# Side chain by side chain: a minibinder for dihydroneopterin aldolase

The target is dihydroneopterin aldolase from Gammaproteobacteria.

Target sequence: MDRMYVSRLPLLSLVGVYLHEKENPQPLYLDLSIKISLAEAADSDDLEDTLDYSGLCHDIQAAAAREHCNLIERRLTDLLEIVLWDSRVEEVTGRLYKPGAVPGAEISVERTLKRSA

Starting binder: SEQEARFVQQVRPFVQELLETNSEEEIREFFEDFIEGFAKGHPEKPGLIQGLKDMFEEVLEEHRAR

Predicted starting complex, target first:
Amino acid sequence: MDRMYVSRLPLLSLVGVYLHEKENPQPLYLDLSIKISLAEAADSDDLEDTLDYSGLCHDIQAAAAREHCNLIERRLTDLLEIVLWDSRVEEVTGRLYKPGAVPGAEISVERTLKRSA
Amino acid sequence: SEQEARFVQQVRPFVQELLETNSEEEIREFFEDFIEGFAKGHPEKPGLIQGLKDMFEEVLEEHRAR
Repeated sequence: MDRMYVSRLPLLSLVGVYLHEKENPQPLYLDLSIKISLAEAADSDDLEDTLDYSGLCHDIQAAAAREHCNLIERRLTDLLEIVLWDSRVEEVTGRLYKPGAVPGAEISVERTLKRSA
Repeated sequence: SEQEARFVQQVRPFVQELLETNSEEEIREFFEDFIEGFAKGHPEKPGLIQGLKDMFEEVLEEHRAR
């Protein structure tokens, strides 16, 4: 099955339990692996037959900035649900990086959401 | 306020970094998306919203001068 990838999508987001994390945005980075057939678009060369990855990335970036949440797991889950609004997406795996959470290390979480049958 | 000025100054370097590898048009679209989302979550902070917008235009002017 074909996949579309988004690598190192930058986000500014209010995430974390500390007061400074509730009041100040921090950079996060998102990797996506989106299970979607590319065969129709490859045949037609028509933008209507593929995922609008530019619009998707903009929607994700706006959603990430909206309201605070405590956990990067929750932030990631909400963003992955946006990808599933396109009915052609069968599955999305995302990995959300929170740089600076632990000095000298890069913390990330990964989740996979699947469209129900 | 001082906290709002700190907030703006924490966003500034991230925008500057993005301009090193992306076009001004792309970064303006990113910033407009950020402001749209942030303003919906924080409607009570119009001064902070304006401060962020002013900082963004300053960064663009500095970048164009290079």

All structures and binding effects described here are computed, and none has been measured.

## Along helices 1 and 2 of the binder

Round 1 tries F14S in helix 1, which is predicted to bind worse than the starting design. That design is the reference, the best so far and the one on which each edit is made. Serine replaces a large aromatic ring with a small hydroxyl group. Neither design is placed reliably on the target, so the drop cannot be traced to a particular contact.

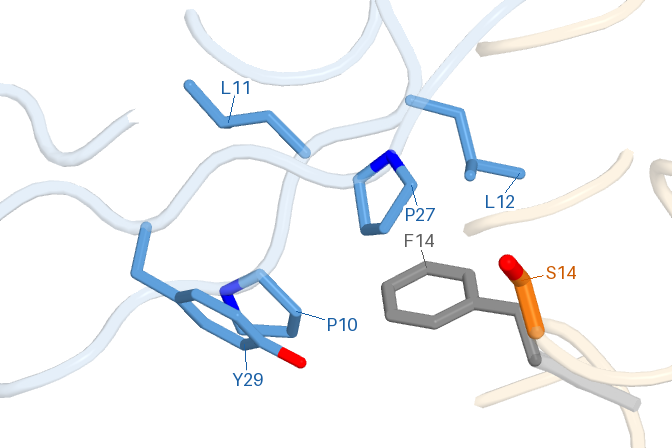
F14S near target Pro10, Leu12, Pro27 and Tyr29, with the old side chain in gray, the new one in orange and target residues in blue. The close-ups each come from a single predicted structure, whose polar contacts are dashed; the description keeps to bonds found in a majority of the models.

Round 2 makes F30V in helix 2, and the variant's predicted affinity decreases. Valine is still hydrophobic, but it is shorter than phenylalanine and branches next to the backbone, which helices tolerate less well. With the binding mode uncertain, either property could be responsible.

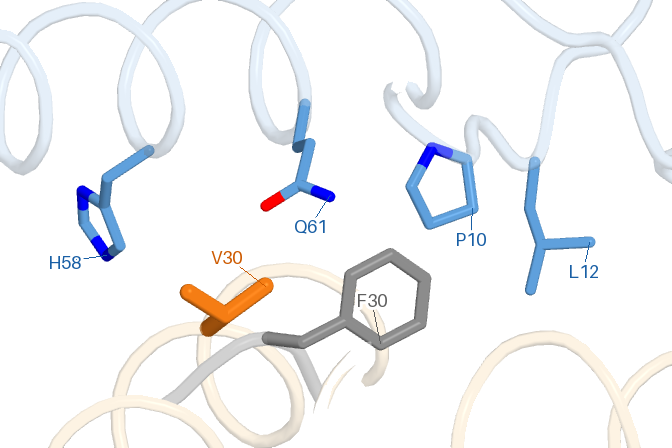
F30V with target Pro10, Leu12, His58 and Gln61.

With F14E in round 3, modelled binding suffers. Glutamate suits a helix better than serine does, but its charge is costly to bury. There are no dependable contacts to compare, though both edits at binder position 14 remove a broad nonpolar surface.

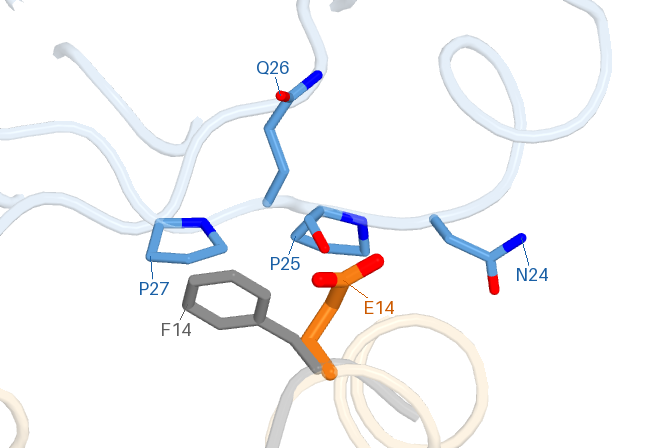
F14E with target Asn24, Pro25, Gln26 and Pro27, the old binder overlaid on the new pose.

In round 4, the model rates the F38A variant a weaker binder than the reference. Alanine favors helices, so the missing ring is a likelier cause than a local disturbance of helix 2. The uncertain placement leaves open whether that ring serves the interface or the binder's own core.

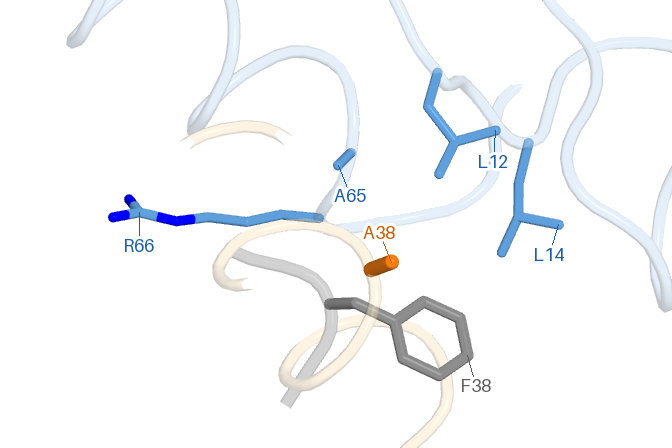
F38A with target Leu12, Leu14, Ala65 and Arg66.

According to the prediction, E29L in round 5 makes the binder about as good at holding the target as before. Trading an acid for a hydrophobic side chain at this spot in helix 2 does not settle how the binder sits, and the edit is not kept.

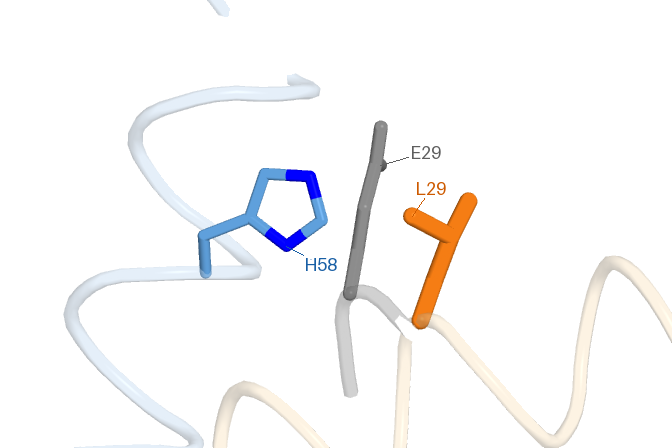
E29L with target His58.

Round 6 tests A39E, which is expected to bind about as well as the reference. The new Glu39, in helix 2, makes no consistent contact with the target, which may be why the added bulk and charge matter so little. The reference keeps Ala39.

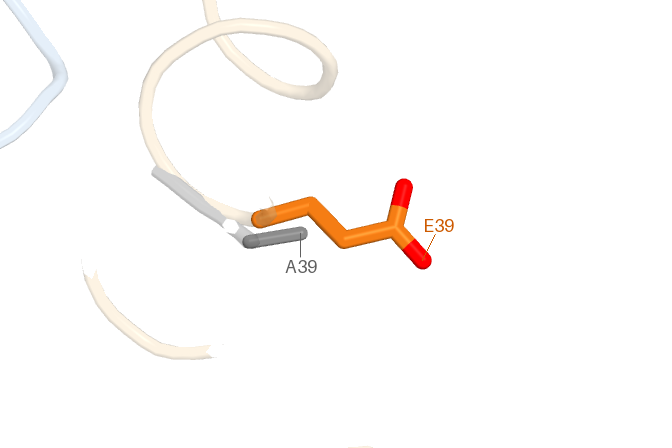
A39E, with no target residue near enough to draw.

In round 7, the F30L variant's computed affinity falls. Leucine is larger than valine and more at home in a helix, yet it too falls short of the binder's Phe30. The pose is still unresolved, but the pair of results suggests that hydrophobic character alone is insufficient here.

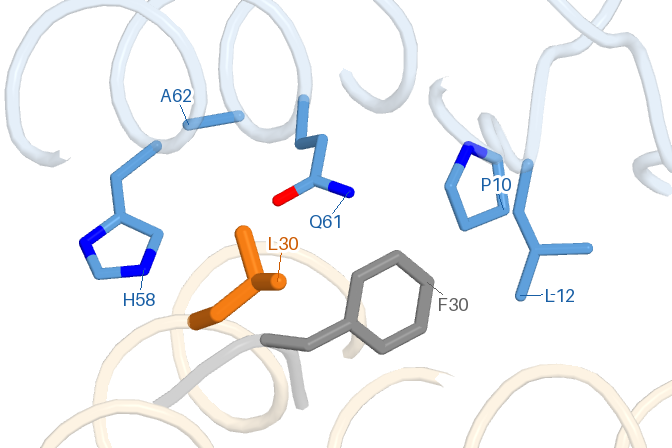
F30L with target Pro10, Leu12, His58, Gln61 and Ala62.

Round 8 brings F14I, and predicted binding worsens. Unlike serine and glutamate, isoleucine keeps the position nonpolar. Although no trustworthy contacts emerge, this points toward the size or flat shape of the ring as what position 14 needs.

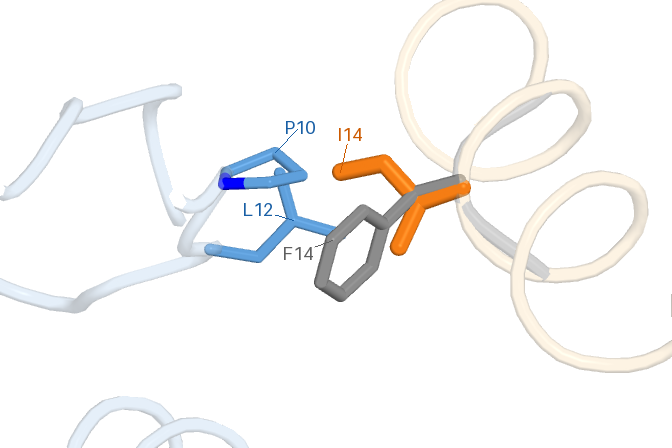
F14I with target Pro10 and Leu12, the old binder overlaid on the new pose.

By the model's reckoning, the D33L variant of round 9 is roughly as good a binder as the reference. Leucine removes a negative charge from helix 2, along with the side chain's ability to form hydrogen bonds. The binder's placement stays doubtful, and Asp33 is retained.

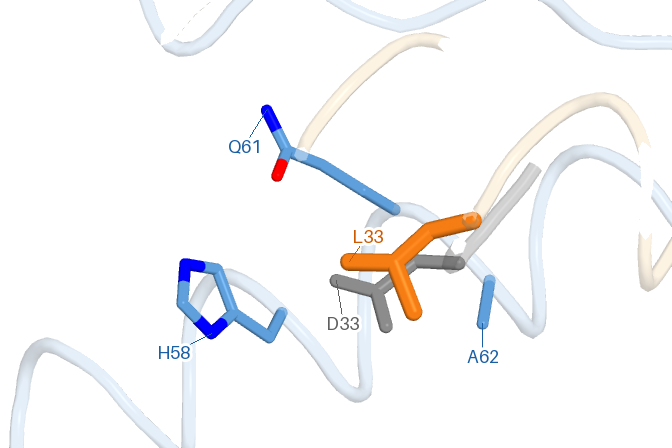
D33L with target His58, Gln61 and Ala62.

In round 10, F30T is predicted to make the binder worse at holding the target. Threonine has much the same shape as valine, with a hydroxyl in place of one methyl. Again the structure is too uncertain to explain the result, but valine, leucine and threonine all lack the reach and flat face of phenylalanine. The starting design remains the reference.

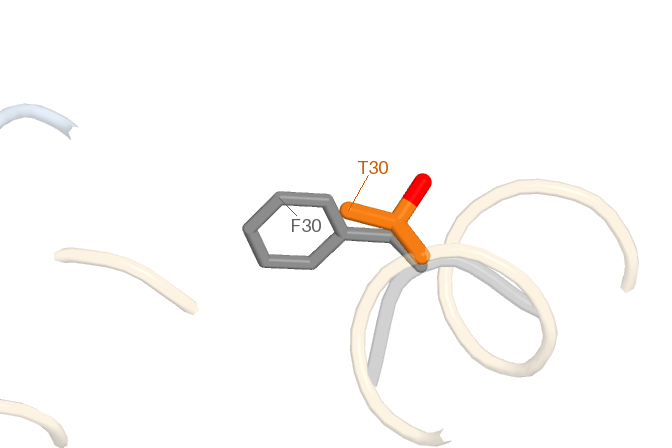
F30T, with the old binder overlaid on the new pose and no target residue near enough to draw.

## The middle of helix 1

Round 11 makes Q10T, which is predicted to bind far better than the reference. With Gln10 the binder had no well-defined position on the target. Now it has one, and Thr10 rests against Asn24 and Pro25 in a target loop.

Glutamine is long and flexible, whereas threonine holds a methyl and a hydroxyl close to the backbone. That compact shape plausibly fits beside a proline ring and a polar asparagine, letting helix 1 approach the loop. Q10T is carried forward as the new reference.

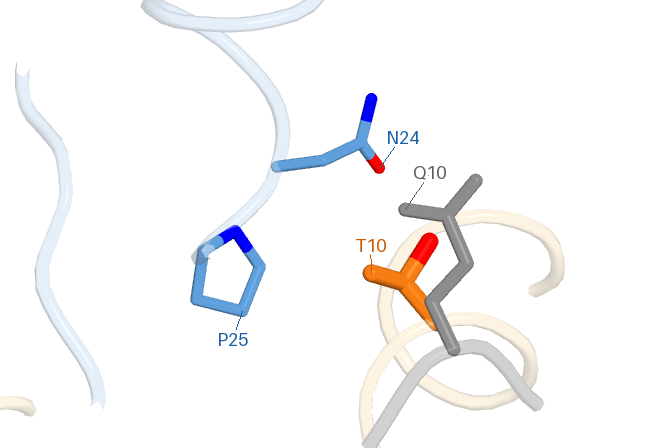
Q10T with target Asn24 and Pro25.

## Helix 2 and the loop beyond it

Round 12 repeats F30L, now alongside Thr10, and predicted affinity decreases sharply. In the reference, the binder's Phe30 lies against Pro10 and Leu12 on a target strand and Gln61 on a target helix. With Leu30, the model can no longer place the binder with confidence. The ring appears to span strand and helix in a way that smaller side chains cannot, which fits the earlier losses with valine, leucine and threonine.

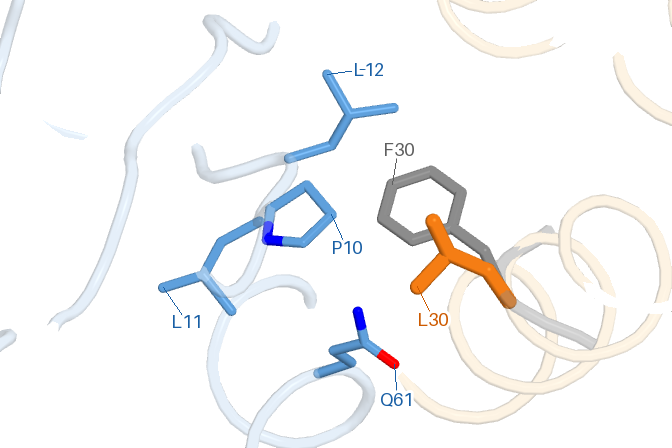
F30L with target Pro10, Leu11, Leu12 and Gln61, the variant overlaid on the earlier design's pose.

With H42V in round 13, computed binding suffers badly. The binder's His42, in the loop after helix 2, forms a hydrogen bond to the backbone of target Arg66. Valine's side chain cannot make that bond, and the variant loses its defined pose. The bond may help anchor this version of the binder, though valine could also alter the shape of the loop. His42 stays.

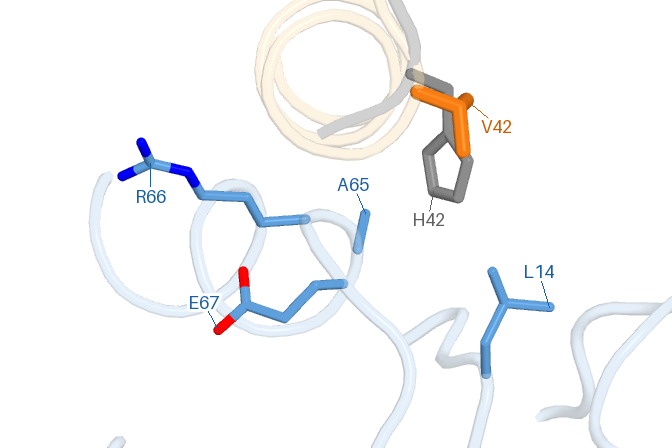
H42V with target Leu14, Ala65, Arg66 and Glu67, the variant overlaid on the earlier design's pose.

In round 14, the model judges the D33N variant a far stronger binder than the reference. The binder's Asp33 formed a hydrogen bond to target His58 and lay against His58, Gln61 and Ala62. Asn33 still touches His58 but directs its hydrogen bond to Gln61. Asparagine is nearly the same size as aspartate, but it is neutral and can donate hydrogen bonds as well as accept them. Removing the charge with leucine made little difference in the starting design, so the amide itself may be what helps.

Contacts also shift elsewhere. Binder Glu36 now bonds to target His58, and binder Val11 meets target Leu12. Meanwhile, the binder's Glu29 and Phe38 part from target His58 and Leu14, respectively, and its His42 gives up the bond to target Arg66, which is evidently dispensable in this arrangement. D33N joins Q10T in the reference.

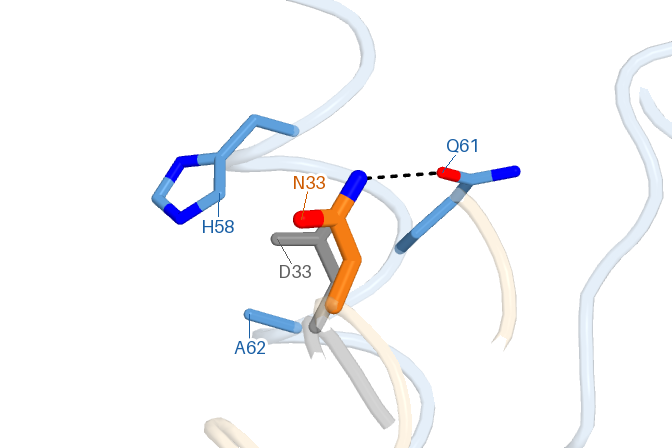
D33N with target His58, Gln61 and Ala62.

According to the prediction, F34W in round 15 makes the binder far worse at holding the target. Binder Phe34 sits against target Leu12 and Ala65. Trp34 keeps both contacts and adds a hydrogen bond to the Leu12 backbone. Binder Thr10 also gains a bond to target Asn24, and binder Asn33 settles against target Gln61.

The losses come in helix 1, where Gln3 and the backbone of Phe7 lose their hydrogen bonds to target Glu23 and Asn24, respectively, and Phe14 leaves target Pro10. The larger ring probably nudges the binder out of position, so an added hydrogen bond is no guarantee of a gain. The reference keeps Phe34.

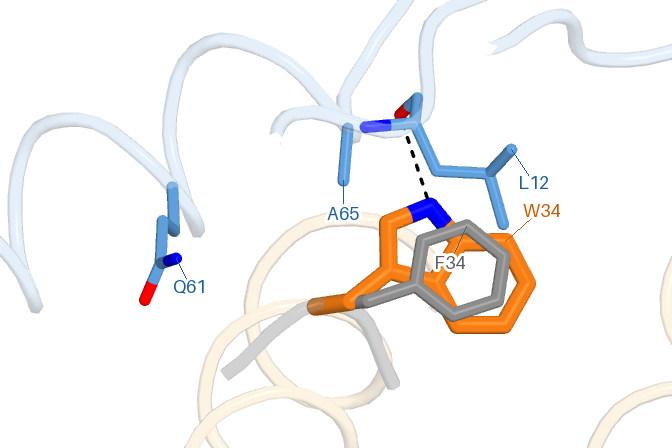
F34W with target Leu12, Gln61 and Ala65.

## The target-facing side of helix 1

Round 16 tests F14L, which is expected to bind far worse than the reference. The binder's Phe14 covers a hydrophobic patch on the target's strands, made of Pro10, Leu12, Pro27 and Tyr29. Leucine reaches only Leu12 and Pro27. Binder Thr10 gains a hydrogen bond to target Asn24 but slips off Pro25, and the bonds from binder Gln3 and Phe7 to that target loop disappear. The patch seems to need a broad ring, consistent with the poorer predictions for serine, glutamate and isoleucine. The edit is dropped.

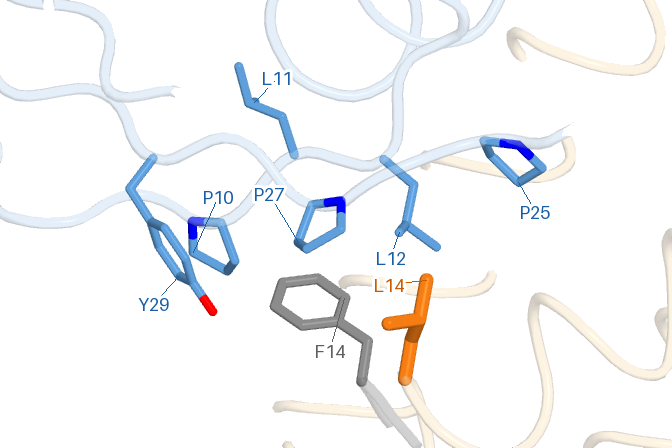
F14L with target Pro10, Leu12, Pro25, Pro27 and Tyr29.

In round 17, the F7A variant's predicted affinity increases. Binder Phe7 leaned on target Asn24 and Pro25. Ala7 touches only Asn24 but preserves the hydrogen bond to it, which comes from the binder's backbone and needs no ring.

Elsewhere, the binder's Leu18 reaches target Tyr29, its Phe34 meets target Pro25, and its Phe38 returns to target Leu14. Binder Thr10 and Lys40 lose touch with target Pro25 and Arg66, respectively. Less bulk beside the loop may let the other hydrophobic side chains seat more fully. F7A is kept.

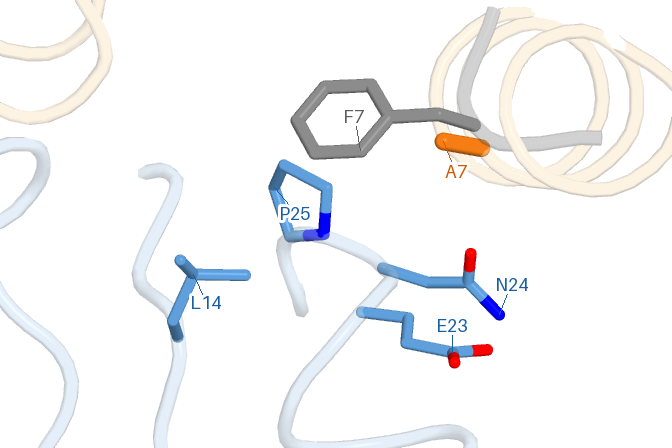
F7A with target Leu14, Glu23, Asn24 and Pro25.

## The whole interface

The best design of the series combines F7A, Q10T and D33N. It is predicted to bind far better than the start, and its interface is modelled with confidence.

Final binder: SEQEARAVQTVRPFVQELLETNSEEEIREFFENFIEGFAKGHPEKPGLIQGLKDMFEEVLEEHRAR

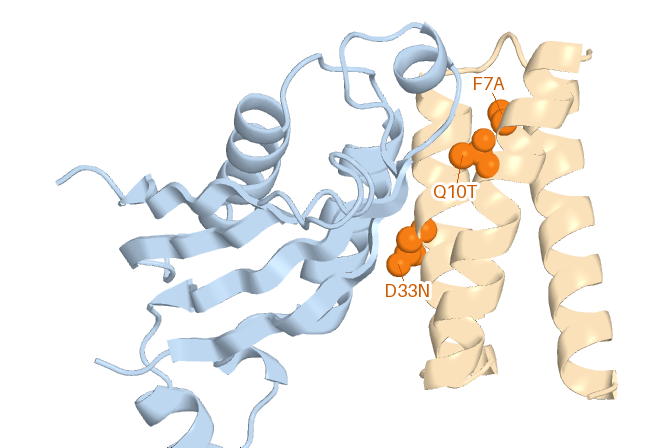
The final complex, with the target in pale blue, the binder in pale orange and the side chains changed by F7A, Q10T and D33N as orange spheres.

The predictions favor a hydrophobic center built around target Leu12, which the binder's Val11, Phe14, Phe30 and Phe34 all touch. Phenylalanine is preferred over every replacement tried at positions 14, 30 and 34. Binder Leu18 extends this surface to target Pro10 and Tyr29, and binder Phe38, preferred over alanine, covers target Leu14 and Pro25.

Beside the target's Asn24 loop, the predictions favor compact side chains, with alanine at binder position 7 and threonine at 10. Against the target helix they favor polar partners, with the neutral amide of binder Asn33 bonding to target Gln61 and binder Glu36 bonding to target His58. The edits tried at positions 29 and 39 make little predicted difference in the starting design.

The changes to avoid, on these predictions, are smaller side chains at binder positions 14, 30 and 38, the bulkier tryptophan at 34, and valine in place of His42.